# Mutating a minibinder against a bacterial core-binding domain protein

The target is a bacterial core-binding (CB) domain-containing protein, possibly just one domain of it. Its site is mostly helical, with adjoining loops, and mixes basic, hydroxyl-bearing and hydrophobic side chains.

Target sequence: MLLSDAAKSYEADKKIEGFSAQTLNAYRIQAKLLIDYFGNININKITTLQLKNYLAESSNSLKLSSLSHRIRFLRSLFGWLHEEDIIELNPASKTKKPRVGNGFRNSLLKEKSNI

Starting 65-residue minibinder: SEEKIKQVEKLLKEMEQALRLNFQIMLDEYKQRSEEKREELMEEYLEDAEDIVRDYLEEIEEVLQ

Predicted structure:
Amino acid sequence: MLLSDAAKSYEADKKIEGFSAQTLNAYRIQAKLLIDYFGNININKITTLQLKNYLAESSNSLKLSSLSHRIRFLRSLFGWLHEEDIIELNPASKTKKPRVGNGFRNSLLKEKSNI
Amino acid sequence: SEEKIKQVEKLLKEMEQALRLNFQIMLDEYKQRSEEKREELMEEYLEDAEDIVRDYLEEIEEVLQ
């Protein structure tokens, strides 16, 4: 199953479950960002490490709250794909919001406090 | 200044919109989760709400320097 097809199936399922238009639109935006990053590859090729790299590259330019929203979407999407037996392993199960102790954020905070 | 006040008002409005979206997402996800997983969802929602507030307050502080 290609990533674009997985995103469409996910949205259709959540629409049937009664997700608001606001949530569906927010998740559609996140799906487009994911497809822009990986290309329209087969979903079974996406690994936990690749998702962590996607999030790490995003963390350099995003607020923590925007990154948290992205992580929530990944966990919702891949959790659903796994629950539906579309993928054998959930690559997003170990993705977590970076704590204040994120390496890049920690380095930035230390520099500001030393000034 | 009047320009700084307008910037702060814009940031406050954006924060409100972000909090409302975060809450709506939580409501949608809550409906389909088992009772056990609902507690984890609520903890994540509260952490995300705190991050939203922190991020926008930091921007407001930078405007007001």
């Amino acid at each position: 199953m290609l990533l674009s097809d997985a995103a469409k199936s996910y949205e259709a399922d959540k629409k049937i479950e009664g997700f608001s238009a606001q949530t569906l639109n927010a998740y559609r935006i996140q799906a487009k960002l994911l497809i822009d990053y990986f290309g329209n590859i087969n979903i079974n090729k996406i690994t936990t490490l690749q998702l962590k790299n996607y999030l790490a590259e995003s963390s350099n330019s995003l607020k923590l709250s925007s990154l948290s929203h992205r992580i929530r979407f990944l966990r919702s999407l891949f959790g659903w794909l796994h629950e539906e037996d579309i993928i054998e392993l959930n690559p997003a199960s170990k993705t977590k919001k970076p704590r204040v102790g994120n390496g890049f954020r920690n380095s930035l905070l230390k520099e500001k406090s030393n000034i | 200044s009047e320009e700084k006040i307008k910037q702060v008002e814009k940031l406050l409005k954006e924060m409100e919109q972000a909090l409302r979206l975060n809450f709506q997402i939580m409501l949608d996800e809550y409906k389909q989760r088992s009772e056990e997983k609902r507690e984890e969802l609520m903890e994540e929602y509260l952490e995300d709400a705190e991050d939203i507030v922190r991020d926008y307050l930091e921007e407001i502080e930078e405007v007001l320097q």

All structures and binding effects described here are inferred by computation, not observed.

## I25Y and Y45K

In the binder's first helix, I25 rests against target T23 and Y27. In its second, Y45 grazes target R72. Following both mutations, the predicted complex is far less stable. No reliable pose emerges, so crowding by the larger Y25 is only a possible explanation.

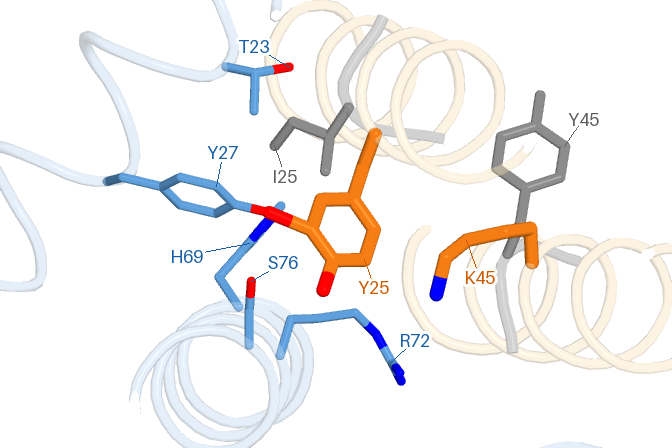
I25Y and Y45K near target T23, Y27 and R72, with old side chains gray, new ones orange and target residues blue. In every panel, a dashed line is a polar contact in that particular model; some don't hold up in repeat predictions, and the text doesn't count them.

## L21Y and D51V

First-helix L21 contacts target Q22 and A26, while second-helix D51 meets target L64 and S65 and pairs with K97. The predicted outcome is a large loss of affinity. The binder cannot be placed with confidence, leaving the cause unclear.

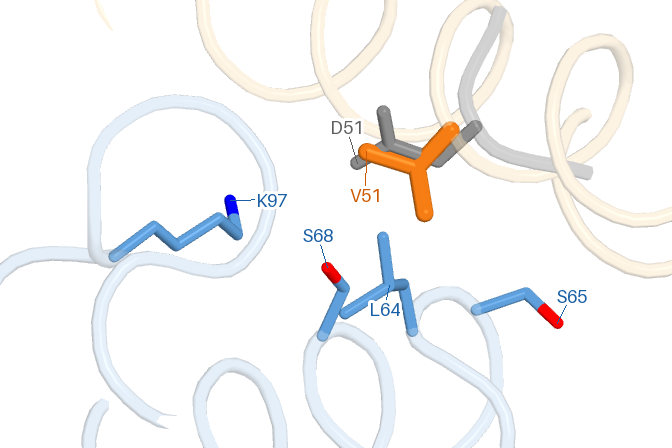
D51V near target L64, S65 and K97.

## E29K and E44S

First-helix E29 hydrogen-bonds to target Y27 and S76, and second-helix E44 forms a salt bridge with target R75. The mutant is expected to bind far more loosely. It has no dependable pose, but lysine cannot accept those hydrogen bonds and serine cannot form a salt bridge, so either could contribute.

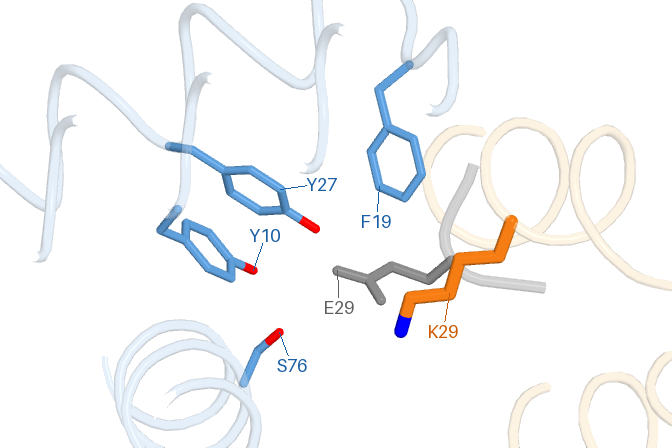
E29K near target Y10, F19, Y27 and S76.

## Q32S and D48E

Late in the first helix, Q32 touches target F19 and hydrogen-bonds to K14. Second-helix D48 pairs with target R72 and K97. This mutant is predicted to outperform the starting design and becomes the best design so far.

S32 retains the F19 contact. E48 gives up K97, keeps R72, reaches target S68 and hydrogen-bonds to H69, while binder K37 gains a salt bridge with target E83. Glutamate's extra reach may help, though its effect cannot be separated from serine's.

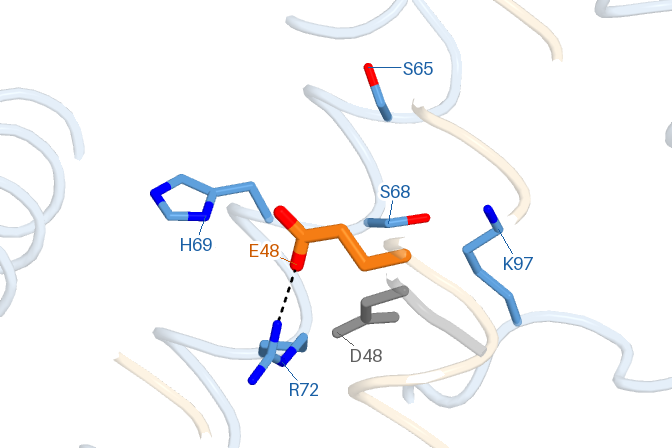
D48E near target S68, H69, R72 and K97.

## L21S and E48Y

Binder L21 lies against target Q22 and A26, and E48 engages target S68, H69 and R72. With both mutations in place, affinity is expected to be lower. S21 only brushes target Q22, and Y48 touches S68 and R72 without the salt bridge or the H69 bond. Lost packing and lost charge are both plausible causes.

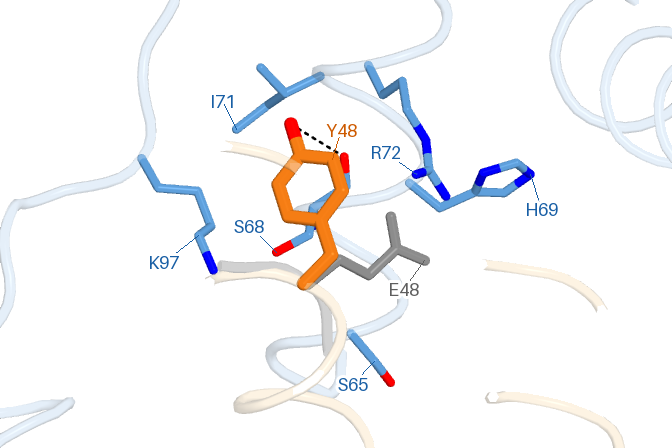
E48Y near target S68, H69 and R72.

## S32K and E48D

Binder S32 touches target F19, and E48 bonds with target H69 and R72. After these mutations, the modelled complex is less stable. K32 moves to target E17, and D48 pairs again with R72 and K97 but misses H69. Binder K37 also loses target E83. This fits a preference for the longer acid at 48 without isolating it.

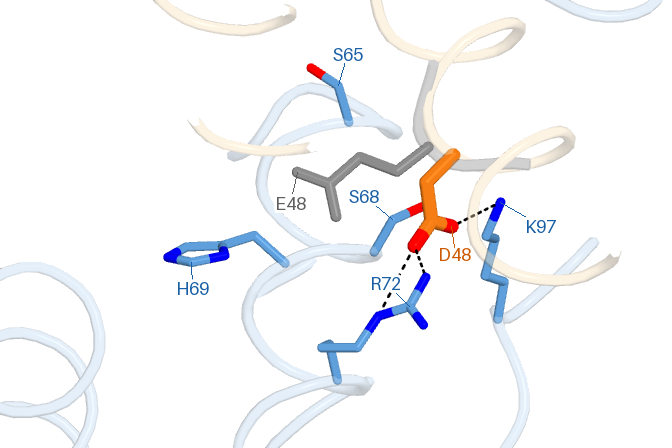
E48D near target H69, R72 and K97.

## N22Q and E62K

First-helix N22 hydrogen-bonds to target R72, while second-helix E62 has no lasting target contact. The prediction is a gain of affinity, and both mutations join Q32S and D48E in the best design so far.

The pose shifts, with binder Q22 taking over from E48 in hydrogen-bonding to target H69. L21 now also reaches H69, and I25 reaches R72, although binder R33 comes near that like charge. K62 still has no steady partner. Glutamine's reach may improve the fit, but an indirect effect of K62 remains possible.

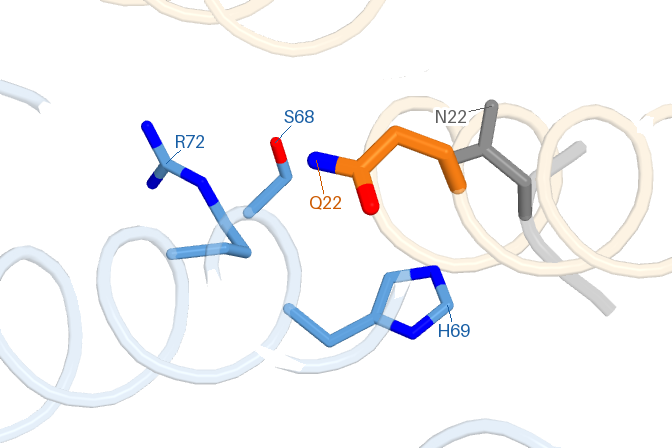
N22Q near target S68, H69 and R72.

## L21S and Q22N

Binder L21 contacts target Q22, A26 and H69, and binder Q22 hydrogen-bonds to that histidine. The mutant is predicted to bind much more loosely. In a shifted pose, S21 hydrogen-bonds to target Q22, and N22 returns to target R72. These bonds apparently cannot replace leucine's packing and the hold on H69.

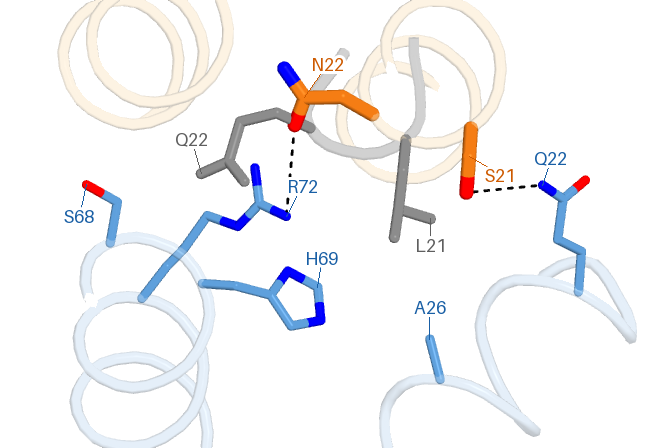
Binder L21S and Q22N near target Q22, A26, H69 and R72.

## Q24N and D51H

First-helix Q24 leans on target S20, while D51 now touches target K97 and pairs with R105. The mutant's computed binding falls far short of the best design so far. N24 only skims target S20 and T23. H51 settles among target L64, S65, P98 and V100 and hydrogen-bonds to S68. However, the pose shifts and binder L21 and Q22 lose target H69, which may outweigh the new contacts.

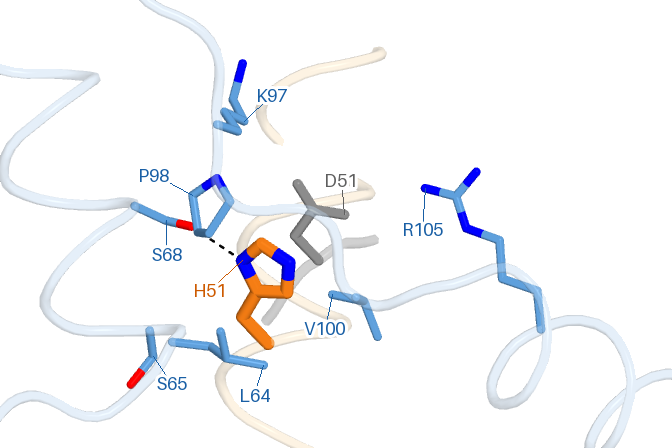
D51H near target L64, S65, S68, P98 and V100.

## I25E and D51S

Binder I25 sits against target T23, Y27 and R72, and D51 meets target K97 and R105. Once both are mutated, predicted affinity is much lower. E25 gains a hydrogen bond to target H69 and a salt bridge with R72, while S51 scarcely reaches target S65. Again the pose moves and binder L21 and Q22 lose H69. Partly burying a charge at 25 may cost more than its bonds repay.

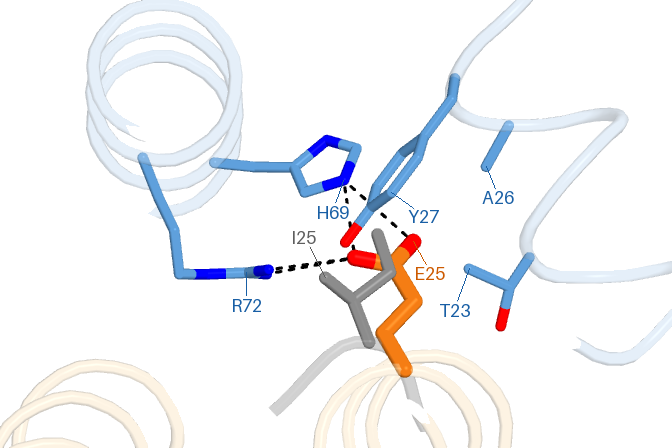
I25E near target T23, Y27, H69 and R72.

## I52V and D55F

In the second helix, I52 touches target S68 and D55 pairs with target K97. Following these mutations, the complex is predicted to be less stable. V52 contacts target S65, and F55 lies against target K63 and L64. Hydrogen bonds from binder Q22 to target H69 and from the E48 backbone to S68 disappear, possibly explaining the decline.

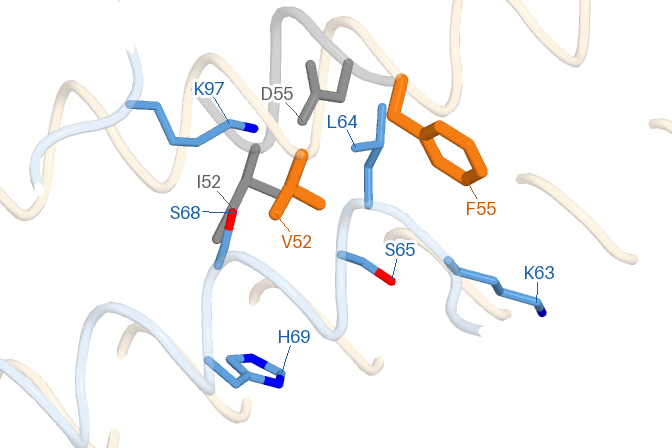
I52V and D55F near target K63, L64, S65, S68 and K97.

## R54N and Y56T

Second-helix R54 rests on target R105, and Y56 covers target L64 and S65. The computed outcome is a loss of affinity. Both smaller replacements make only glancing contact, and binder E59 loses L64 too, suggesting that packing at this end matters.

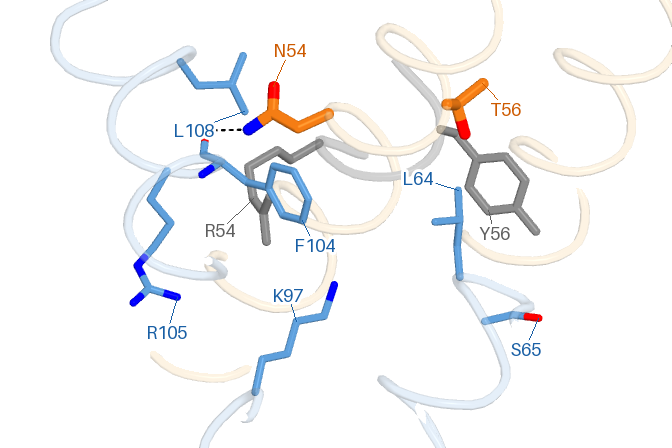
R54N and Y56T near target L64, S65, F104 and R105.

## D28L and D55W

First-helix D28 touches target F19 and hydrogen-bonds to T23 and to the backbone and side chain of S20. Binder D55 pairs with target K97. The mutant is expected to bind far more weakly. No trustworthy pose results, but leucine cannot make aspartate's hydrogen bonds, and tryptophan's bulk may add a penalty.

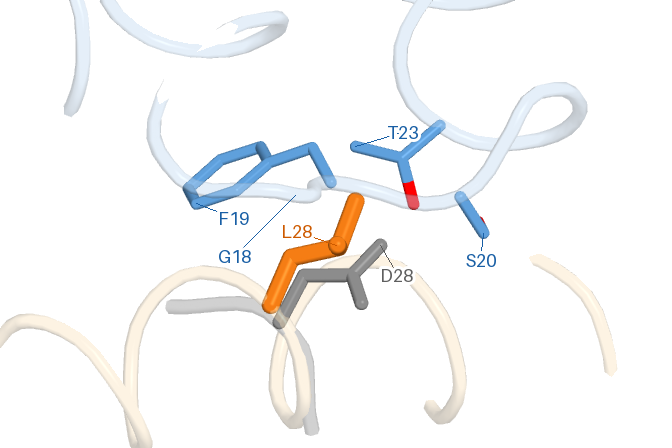
D28L near target F19, S20 and T23, with the mutant laid onto the earlier design's pose.

## D51V and D55H

Binder D51 and D55 form salt bridges with target R105 and K97, respectively. This mutant is predicted to perform about like the best design so far, and is not carried forward. V51 contacts target L67, and H55 meets target L64 and S65, so new packing may offset the lost bridges. This casts suspicion on L21Y in the earlier D51V mutant, although the background differs.

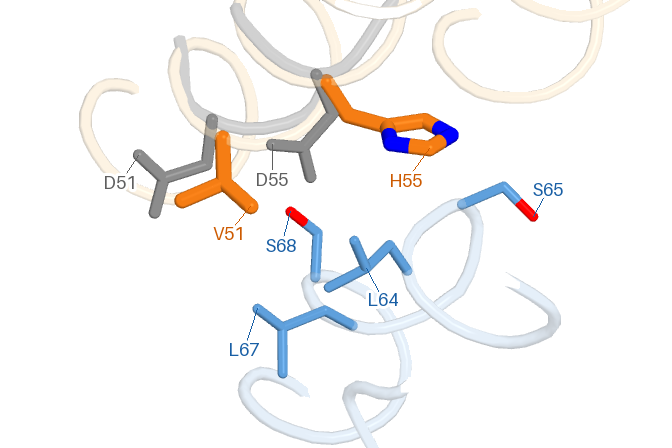
D51V and D55H near target L64, S65 and L67, with the old binder laid onto the new pose.

## D28I and E48K

Binder D28 hydrogen-bonds to target S20 and T23, and E48 pairs with target R72 and R75. With both replaced, expected affinity is far lower. The pose is too uncertain to interpret, but removing those hydrogen bonds and bringing lysine toward arginines are both likely penalties.

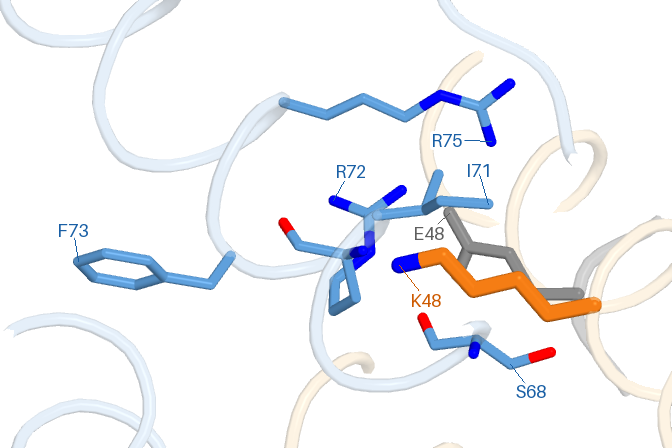
E48K near target R72 and R75, with the mutant laid onto the earlier design's pose.

## Q22R and I52L

Binder Q22 hydrogen-bonds to target H69, and I52 contacts target S68. After these mutations, the modelled complex is less stable. R22 still touches H69 but bonds to the backbone of target S65, the residue L52 also meets. The pose shifts, separating binder L21 from target A26 and H69, and binder E47 from target R75, which may account for the loss.

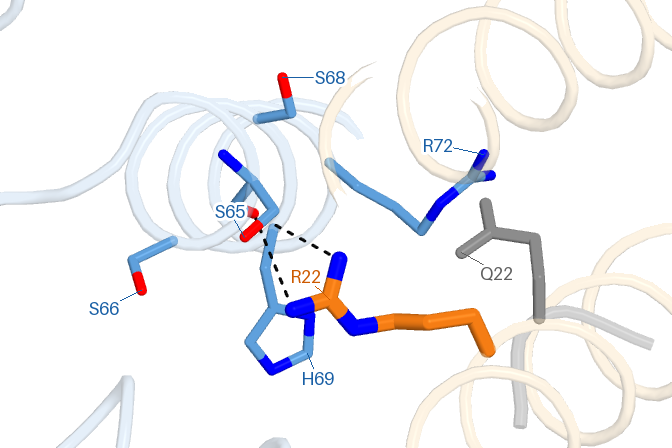
Q22R near target S65, S68 and H69.

## The final design: N22Q, Q32S, D48E and E62K

The best design overall has a confidently modelled interface and is predicted to bind far better than the start.

Final sequence: SEEKIKQVEKLLKEMEQALRLQFQIMLDEYKSRSEEKREELMEEYLEEAEDIVRDYLEEIEKVLQ

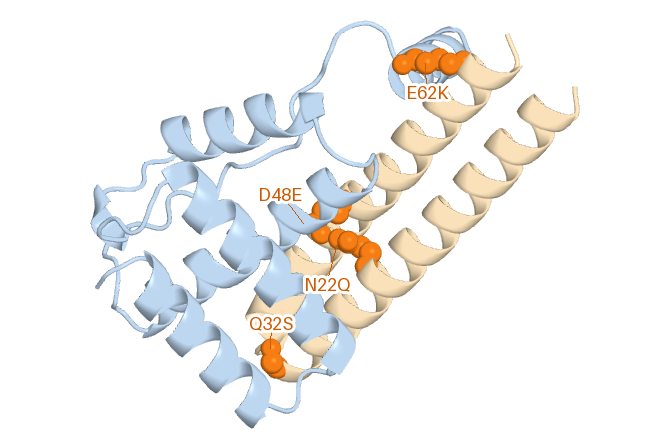
The final complex, with the target pale blue, the binder pale orange and side chains that differ from the start as orange spheres.

## What this target wants from a binder

Every mutant changes two residues, so preferences at single positions are inferences. On the first helix, the predictions favor aliphatic side chains at 21 and 25 against target T23, A26, Y27 and H69, with glutamine at 22 bonding to H69. They also favor keeping D28 for target S20 and T23, and E29 for target Y10, Y27 and S76. A small serine suffices at 32.

On the second helix, they favor glutamate at 48, alongside E44 and E47, facing target R72 and R75. Packing from binder I52, R54 and Y56 appears worth keeping, while 51 and 55 can together trade their salt bridges for valine and histidine contacts.

The predictions argue against serine or tyrosine at 21, tyrosine or glutamate at 25, hydrophobic residues at 28, and lysine at 29 or 48. They also disfavor new contacts that come at the price of pulling binder L21 and Q22 away from target H69.